# Designing a minibinder against a Flavobacteriaceae rRNA methyltransferase

The target is an rRNA methyltransferase from Flavobacteriaceae, or possibly one domain of it.

Target sequence: MEQLDHSKTVNNFIDFPLIVIGEELRTPQNVGMGLRVSEAFGVKTFYLNDNSPNTDNRLVQRTARNTEKNIEIISYHDIISLITSLKKEGYTIIALEITDKSKNIHQYNFSTHQKIALLIGSERFGINQEALNLCEESIHIPMYGKNSSMNVINSLSVSLYEITKQLIHKRIS

Starting binder sequence: MRMTEEEFLERLREYAEGKAGDYALVEAAYQHAVRQYEEYGNEDDDEFLIDVYMILFGYSNGELSAESMAERVRAKVRELQ

Predicted complex (target, then binder):
């Protein structure tokens, strides 16, 4: 086997009925990486809180590496208003958060939903409780090491992989 | 806890001299990047700091080896002299 550089790799572009909502991401690097990862997995839209660093930020631009130009980015102010609006549009709101009712991502069936909005929380404080109360589901990533937490963008990456894996199987079958 | 630019630059010099660990420097970079955003918003144009952040975040993200990070950090510290 030989390593291929990026100029020789061809992707099949798919625009899934999948959006990501970032609640108060505070680190410019995480915003940029979140956009980059979301674009890579065919996320339709990334909702970014207006208190978060945005694409005018040079560190966001550098970490996103131009991928921010290939994904729709929408600024919002109030998470409760946004969730309420998305539900009226037919989105199932799923929180990426460990809760007393959260479901193991390995066992959750995402393909039963028409449109999915994945909500991720702030790096330090997670997801606001009032926002969690409006979500249809919460999911967690089971961890088997001694570390009790994972960086929010790493968690996003794992979740988007599982979600899009399920959605692509539905599309093929 | 907010780290001043002077404190961050001192952490960077200490690392280049072998007096500090990789993870402590990466953590300092995350904290300082948040401070820069809080102080200057989206208009922070300090190219030296942006270059340093990209080295340290590249290491943290697995895009750079520890050896490559150390070499690049030492080069950036020499620019201060």

Every structure and change in binding described here is a computer prediction, not a laboratory measurement.

## The binder's second and third helices

Problem: In trial 1, what happens when the starting binder, our first baseline, takes Y37V in helix 2 with I50P and D51Y in helix 3?

Solution: The variant ranks worse and is dropped. In the baseline, Y37 hydrogen-bonds to the backbone of target N51 and S52, I50 rests against target R58 and R62, and D51 forms a salt bridge with that R62. The variant cannot be placed reliably on the target. Valine's short reach or proline's disruption of the helix could be responsible, but the mutations cannot be separated.

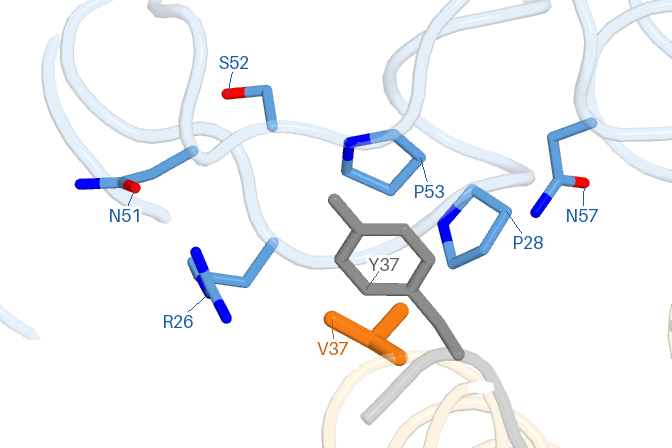
Y37V overlaid on the baseline pose near target N51, S52 and P53, with the old side chain gray, the new one orange and target residues blue. The close-ups each come from a single predicted structure, whose polar contacts are dashed; the discussion ignores those that don't recur across predictions.

Problem: How does Y53H, a smaller ring in helix 3, fare in trial 2?

Solution: It ranks about the same and is not kept. Histidine lies against target L59 as tyrosine did, so either ring seems adequate. Elsewhere, binder E27 gains a salt bridge to target R124 and binder Y30 loses its hydrogen bond to target Q29, with no net benefit.

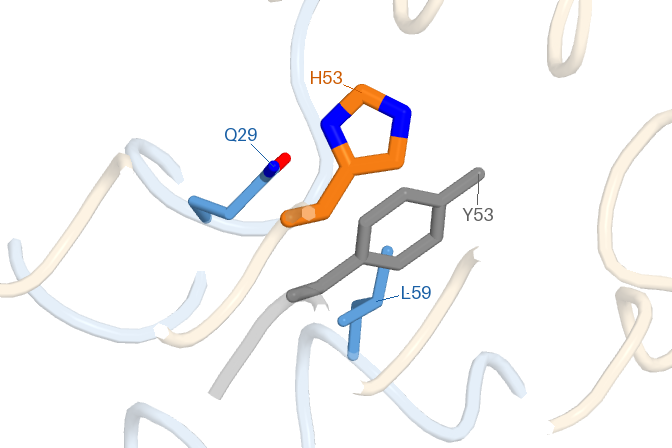
Y53H beside target Q29 and L59.

Problem: Trial 3 combines V34I and Y37F in helix 2 with the loop mutations G41V and E63K. What follows?

Solution: This design ranks lower, leaving the baseline in place. Binder V34 had touched target T27, Y37 had met the target's N51–P53 loop, and G41 had grazed target N57. Binder E63 had paired with target R36 and R65, so a lysine there plausibly turns attraction into repulsion. That remains an inference, since the mutations came together and no dependable pose emerges.

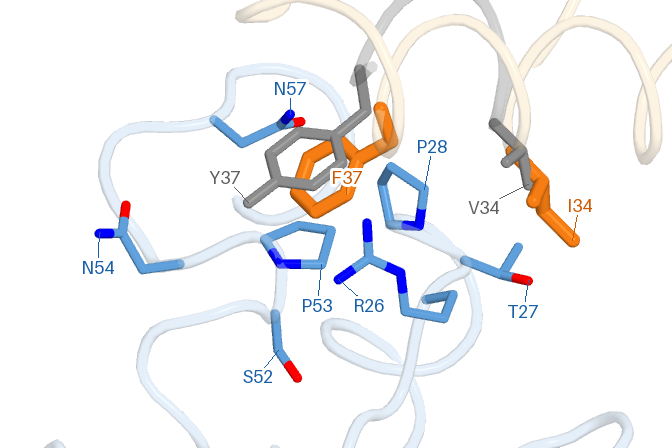
Y37F and V34I overlaid on the baseline pose near target R26, T27, S52 and P53.

Problem: Does N61S, at the end of helix 3, make a difference in trial 4?

Solution: Predicted affinity is essentially unchanged, and N61 stays. The asparagine only brushes target Q29 and M33, and serine makes no lasting contact. There was apparently little to lose.

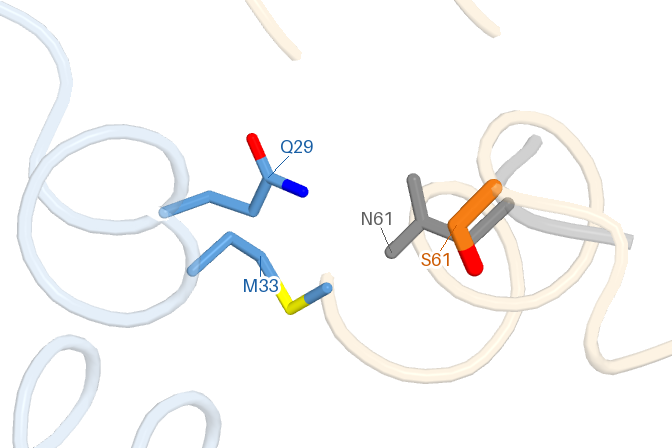
N61S near target Q29 and M33.

## Around target R26, Q29 and R62

Problem: Trial 5 brings A20S in a loop, A33T and V34E in helix 2, and Y53H again. How does it compare?

Solution: Predicted affinity increases greatly, and all four mutations enter the baseline. Binder A33 had hardly reached target P28 and L59, whereas T33 fits against both and hydrogen-bonds to target Q29, which loses its bond to binder Y30. Binder E34 exchanges valine's contact with target T27 for salt bridges to target R26 and R124. Binder F57 also gains contact with target M33 and T63.

Binder S20 stays clear of the target, and H53, neutral on its own, still meets target L59. The likeliest contributors are therefore threonine's hydroxyl and an acid facing two arginines, though neither is isolated.

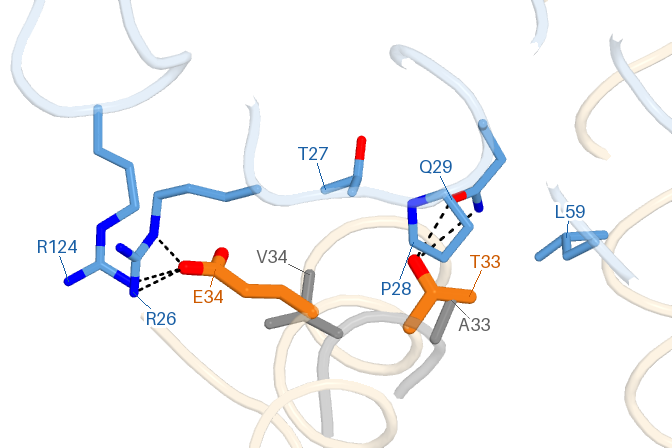
A33T and V34E among target R26, T27, P28, Q29, L59 and R124.

Problem: What does shortening a helix 3 side chain with M54V do in trial 6?

Solution: The ranking holds steady, so M54 remains. Methionine spans target L59, R62 and T63, while valine reaches only R62. The extra reach seems to add little.

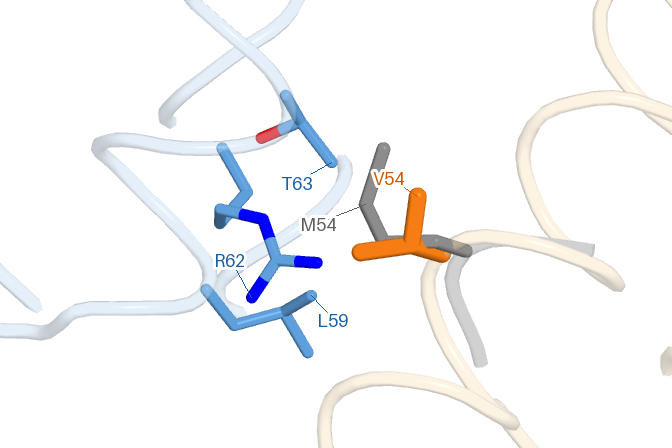
M54V facing target L59, R62 and T63.

Problem: Trial 7 installs the larger side chains of T33L, E34Y and M54Y. What is the result?

Solution: The variant ranks far worse and is discarded, with no trustworthy pose to inspect. Leucine cannot make binder T33's hydrogen bond to target Q29, and tyrosine lacks E34's charge for target R26 and R124. A ring replacing M54 might also crowd target L59, R62 and T63. Any of these could contribute.

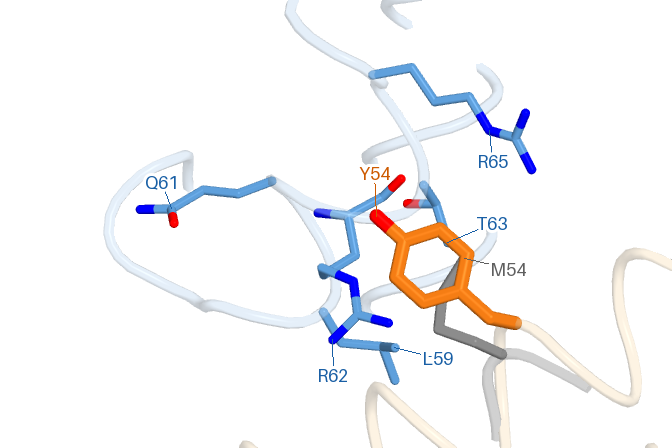
M54Y overlaid on the baseline pose near target L59, Q61, R62, T63 and R65.

Problem: In trial 8, D22P and Y37F in helix 2 join M54V. Where does this design rank?

Solution: It ranks higher, and all three are carried forward. Binder F37 keeps the ring against target N51, S52 and P53 but gives up tyrosine's hydrogen bonds. V54 again touches only target R62, and binder position 22 makes no contact before or after. The contacts do not explain the gain, although proline may suit the start of helix 2.

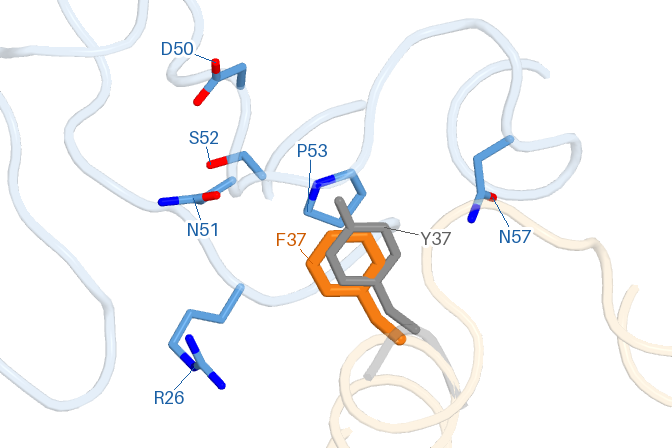
Y37F beside target R26, N51, S52 and P53.

## The edges of the interface

Problem: What comes of Q36R in the binder's helix 2 in trial 9?

Solution: Predicted affinity increases, making this the baseline. Neither glutamine nor arginine holds a contact with the target. Nearby, binder N42 gains contact with target D56, while binder D44 loses its hydrogen bond and packing with target R58. These shifts offer no clear explanation, and the effect may be indirect.

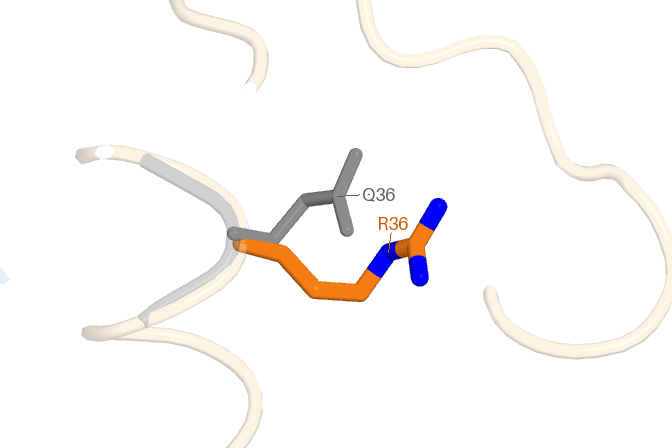
Q36R, with no target residue close enough to be drawn.

Problem: Trial 10 pairs E5D in helix 1 with N61W in helix 3. How does the pair do?

Solution: It ranks better, and both mutations are kept. Binder N61 had only skimmed target M33 and R36, but W61 settles against target M33 and I153, as binder F57 loses contact with target M33 and T63. Position 5 touches the target in neither design. A large ring covering two hydrophobic side chains is the probable cause, though it was not tried alone.

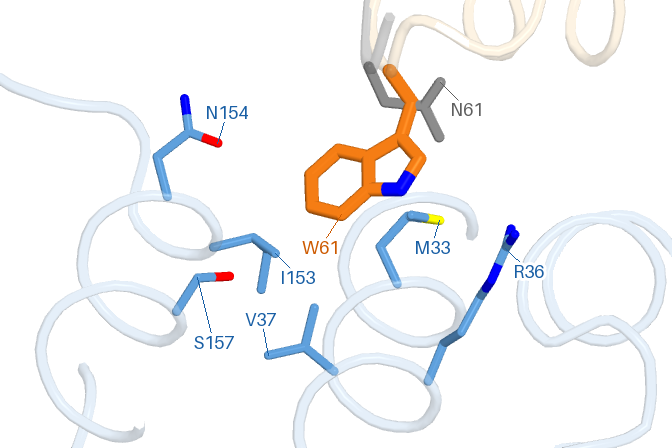
N61W near target M33, R36, V37, I153 and N154.

Problem: What is the effect of E34F with the loop mutations N42D and D44Y in trial 11?

Solution: Predicted affinity decreases, and the baseline stands. Binder F34 lies against target R26, T27 and R124 but forms no salt bridges. D42 keeps asparagine's bond to the backbone of target N54 and adds hydrogen bonds to target N54 and N57. Y44 loses aspartate's faint contact with target R58, and binder T33 slips off target L59. The new contacts may fail to make up for the lost charge pairs.

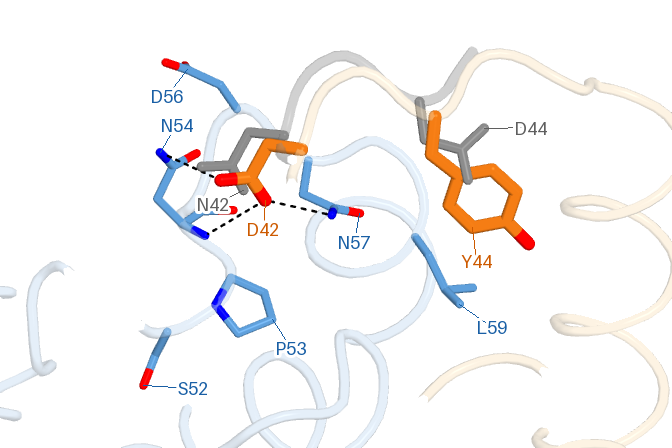
N42D and D44Y near target P53, N54, D56, N57 and L59.

## The target's N51–P53 loop and the R58–R62 helix

Problem: Trial 12 restores a hydroxyl with F37Y. Does it matter?

Solution: The two designs rank about equally, so F37 stays. Tyrosine regains the hydrogen bonds to the backbone of target N51 and S52, and both rings touch target P28, S52 and P53. The ring appears to matter more than the hydroxyl, perhaps because those bonds merely replace bonds to water.

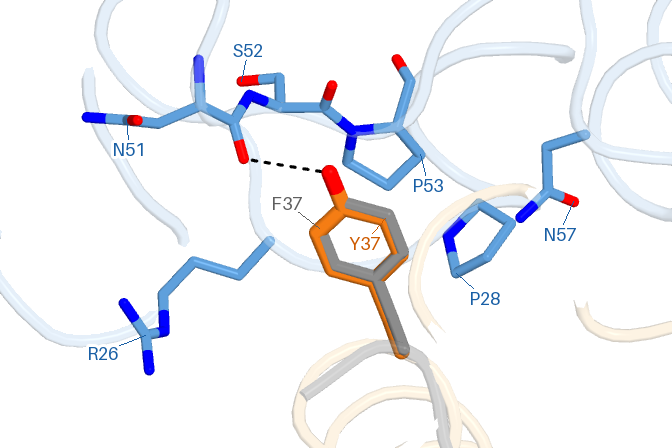
F37Y beside target P28, N51, S52 and P53.

Problem: How does I50L in helix 3 compare in trial 13?

Solution: Its rank is much the same, and it is not adopted. Isoleucine touches target R58, while leucine also reaches target L59 and R62. Either seems to suit the nonpolar stem of R58, and the added contacts bring no predicted gain.

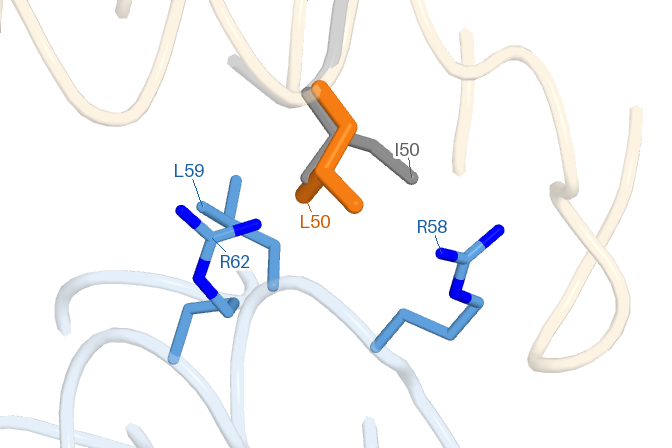
I50L facing target R58, L59 and R62.

Problem: What happens in trial 14, when V54A trims helix 3 further?

Solution: Predicted affinity hardly moves, and V54 is retained. Alanine touches target R62 just as valine does. Together with trial 6, this suggests that the position needs little bulk.

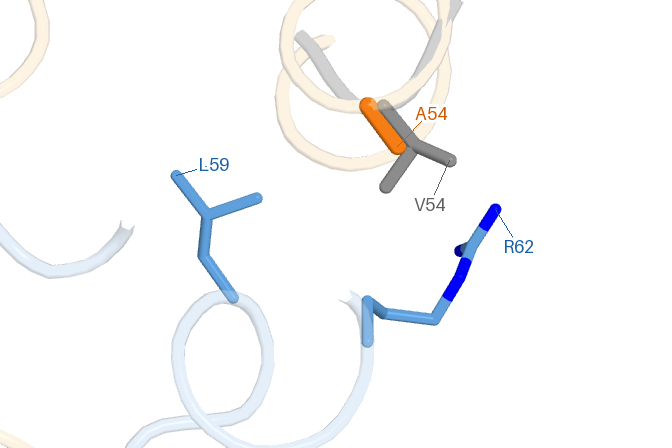
V54A near target L59 and R62.

Problem: Trial 15 removes a helix 3 charge with D51A. What results?

Solution: The variant ranks level with the baseline, which is kept. The salt bridge to target R62 disappears, and alanine makes no replacement contact. This charge pair seems dispensable, possibly because water competes for it, so its loss alone is unlikely to explain trial 1.

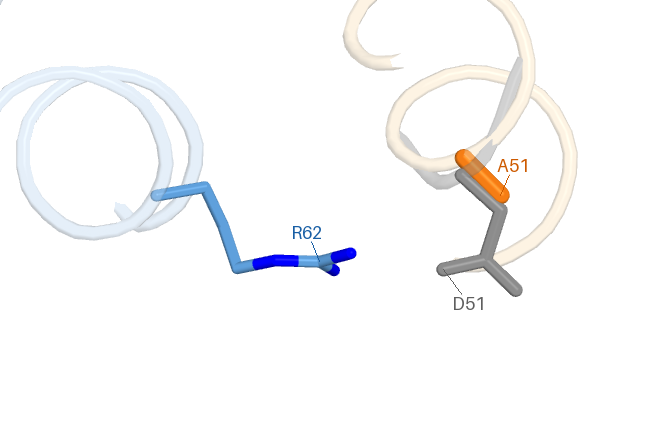
D51A beside target R62.

Problem: In trial 16, how do E34V, F37Y and W61D fare together?

Solution: The design ranks far lower and is set aside. Binder V34 touches target R26 and T27 but loses the salt bridges to R26 and R124. D61 scarcely reaches target M33 and leaves I153, while binder T33 loses its packing with target Q29. Y37 regains its hydrogen bonds to the target backbone. Since F37Y alone was neutral, the changes at 34 and 61 probably account for the drop, in unknown shares.

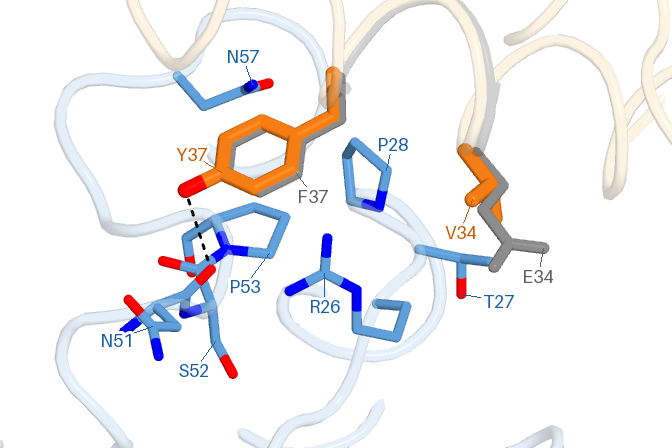
F37Y and E34V near target R26, T27, P28, N51, S52 and P53.

## What the target wants from a binder

The best design comes from trial 10 and ranks far better than the start, with a confidently predicted interface. It carries E5D, A20S, D22P, A33T, V34E, Q36R, Y37F, Y53H, M54V and N61W.

Final binder sequence: MRMTDEEFLERLREYAEGKSGPYALVEAAYQHTERRFEEYGNEDDDEFLIDVHVILFGYSWGELSAESMAERVRAKVRELQ

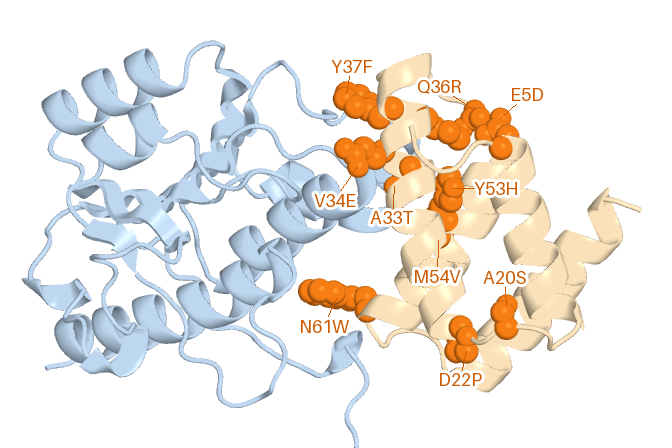
The final complex, with the target pale blue, the binder pale orange and side chains that differ from the start as orange spheres.

The predictions favor a binder that answers the target's arginines with acids and covers its nonpolar patches with rings. The leading candidates are glutamate at binder position 34 for target R26 and R124, threonine at 33 for target Q29, and tryptophan at 61 for target M33 and I153, though each arrived with other mutations. Binder E38, E47 and E63 add salt bridges to target R26, R58, and R36 with R65, respectively, but were never tested singly. Arginine is favored at binder position 36 without a direct contact.

Other binder positions allow a choice: phenylalanine or tyrosine at 37 against the target's N51–P53 loop, histidine or tyrosine at 53 against target L59, isoleucine or leucine at 50, and methionine, valine or alanine at 54. The acid at 51 appears optional.

The predictions argue against replacing binder E34 with an uncharged residue, since every such variant ranks lower. With evidence likewise drawn from combined mutations, they also caution against leucine at 33, valine at 37, proline at 50, tyrosine at 54, aspartate at 61 and lysine at 63.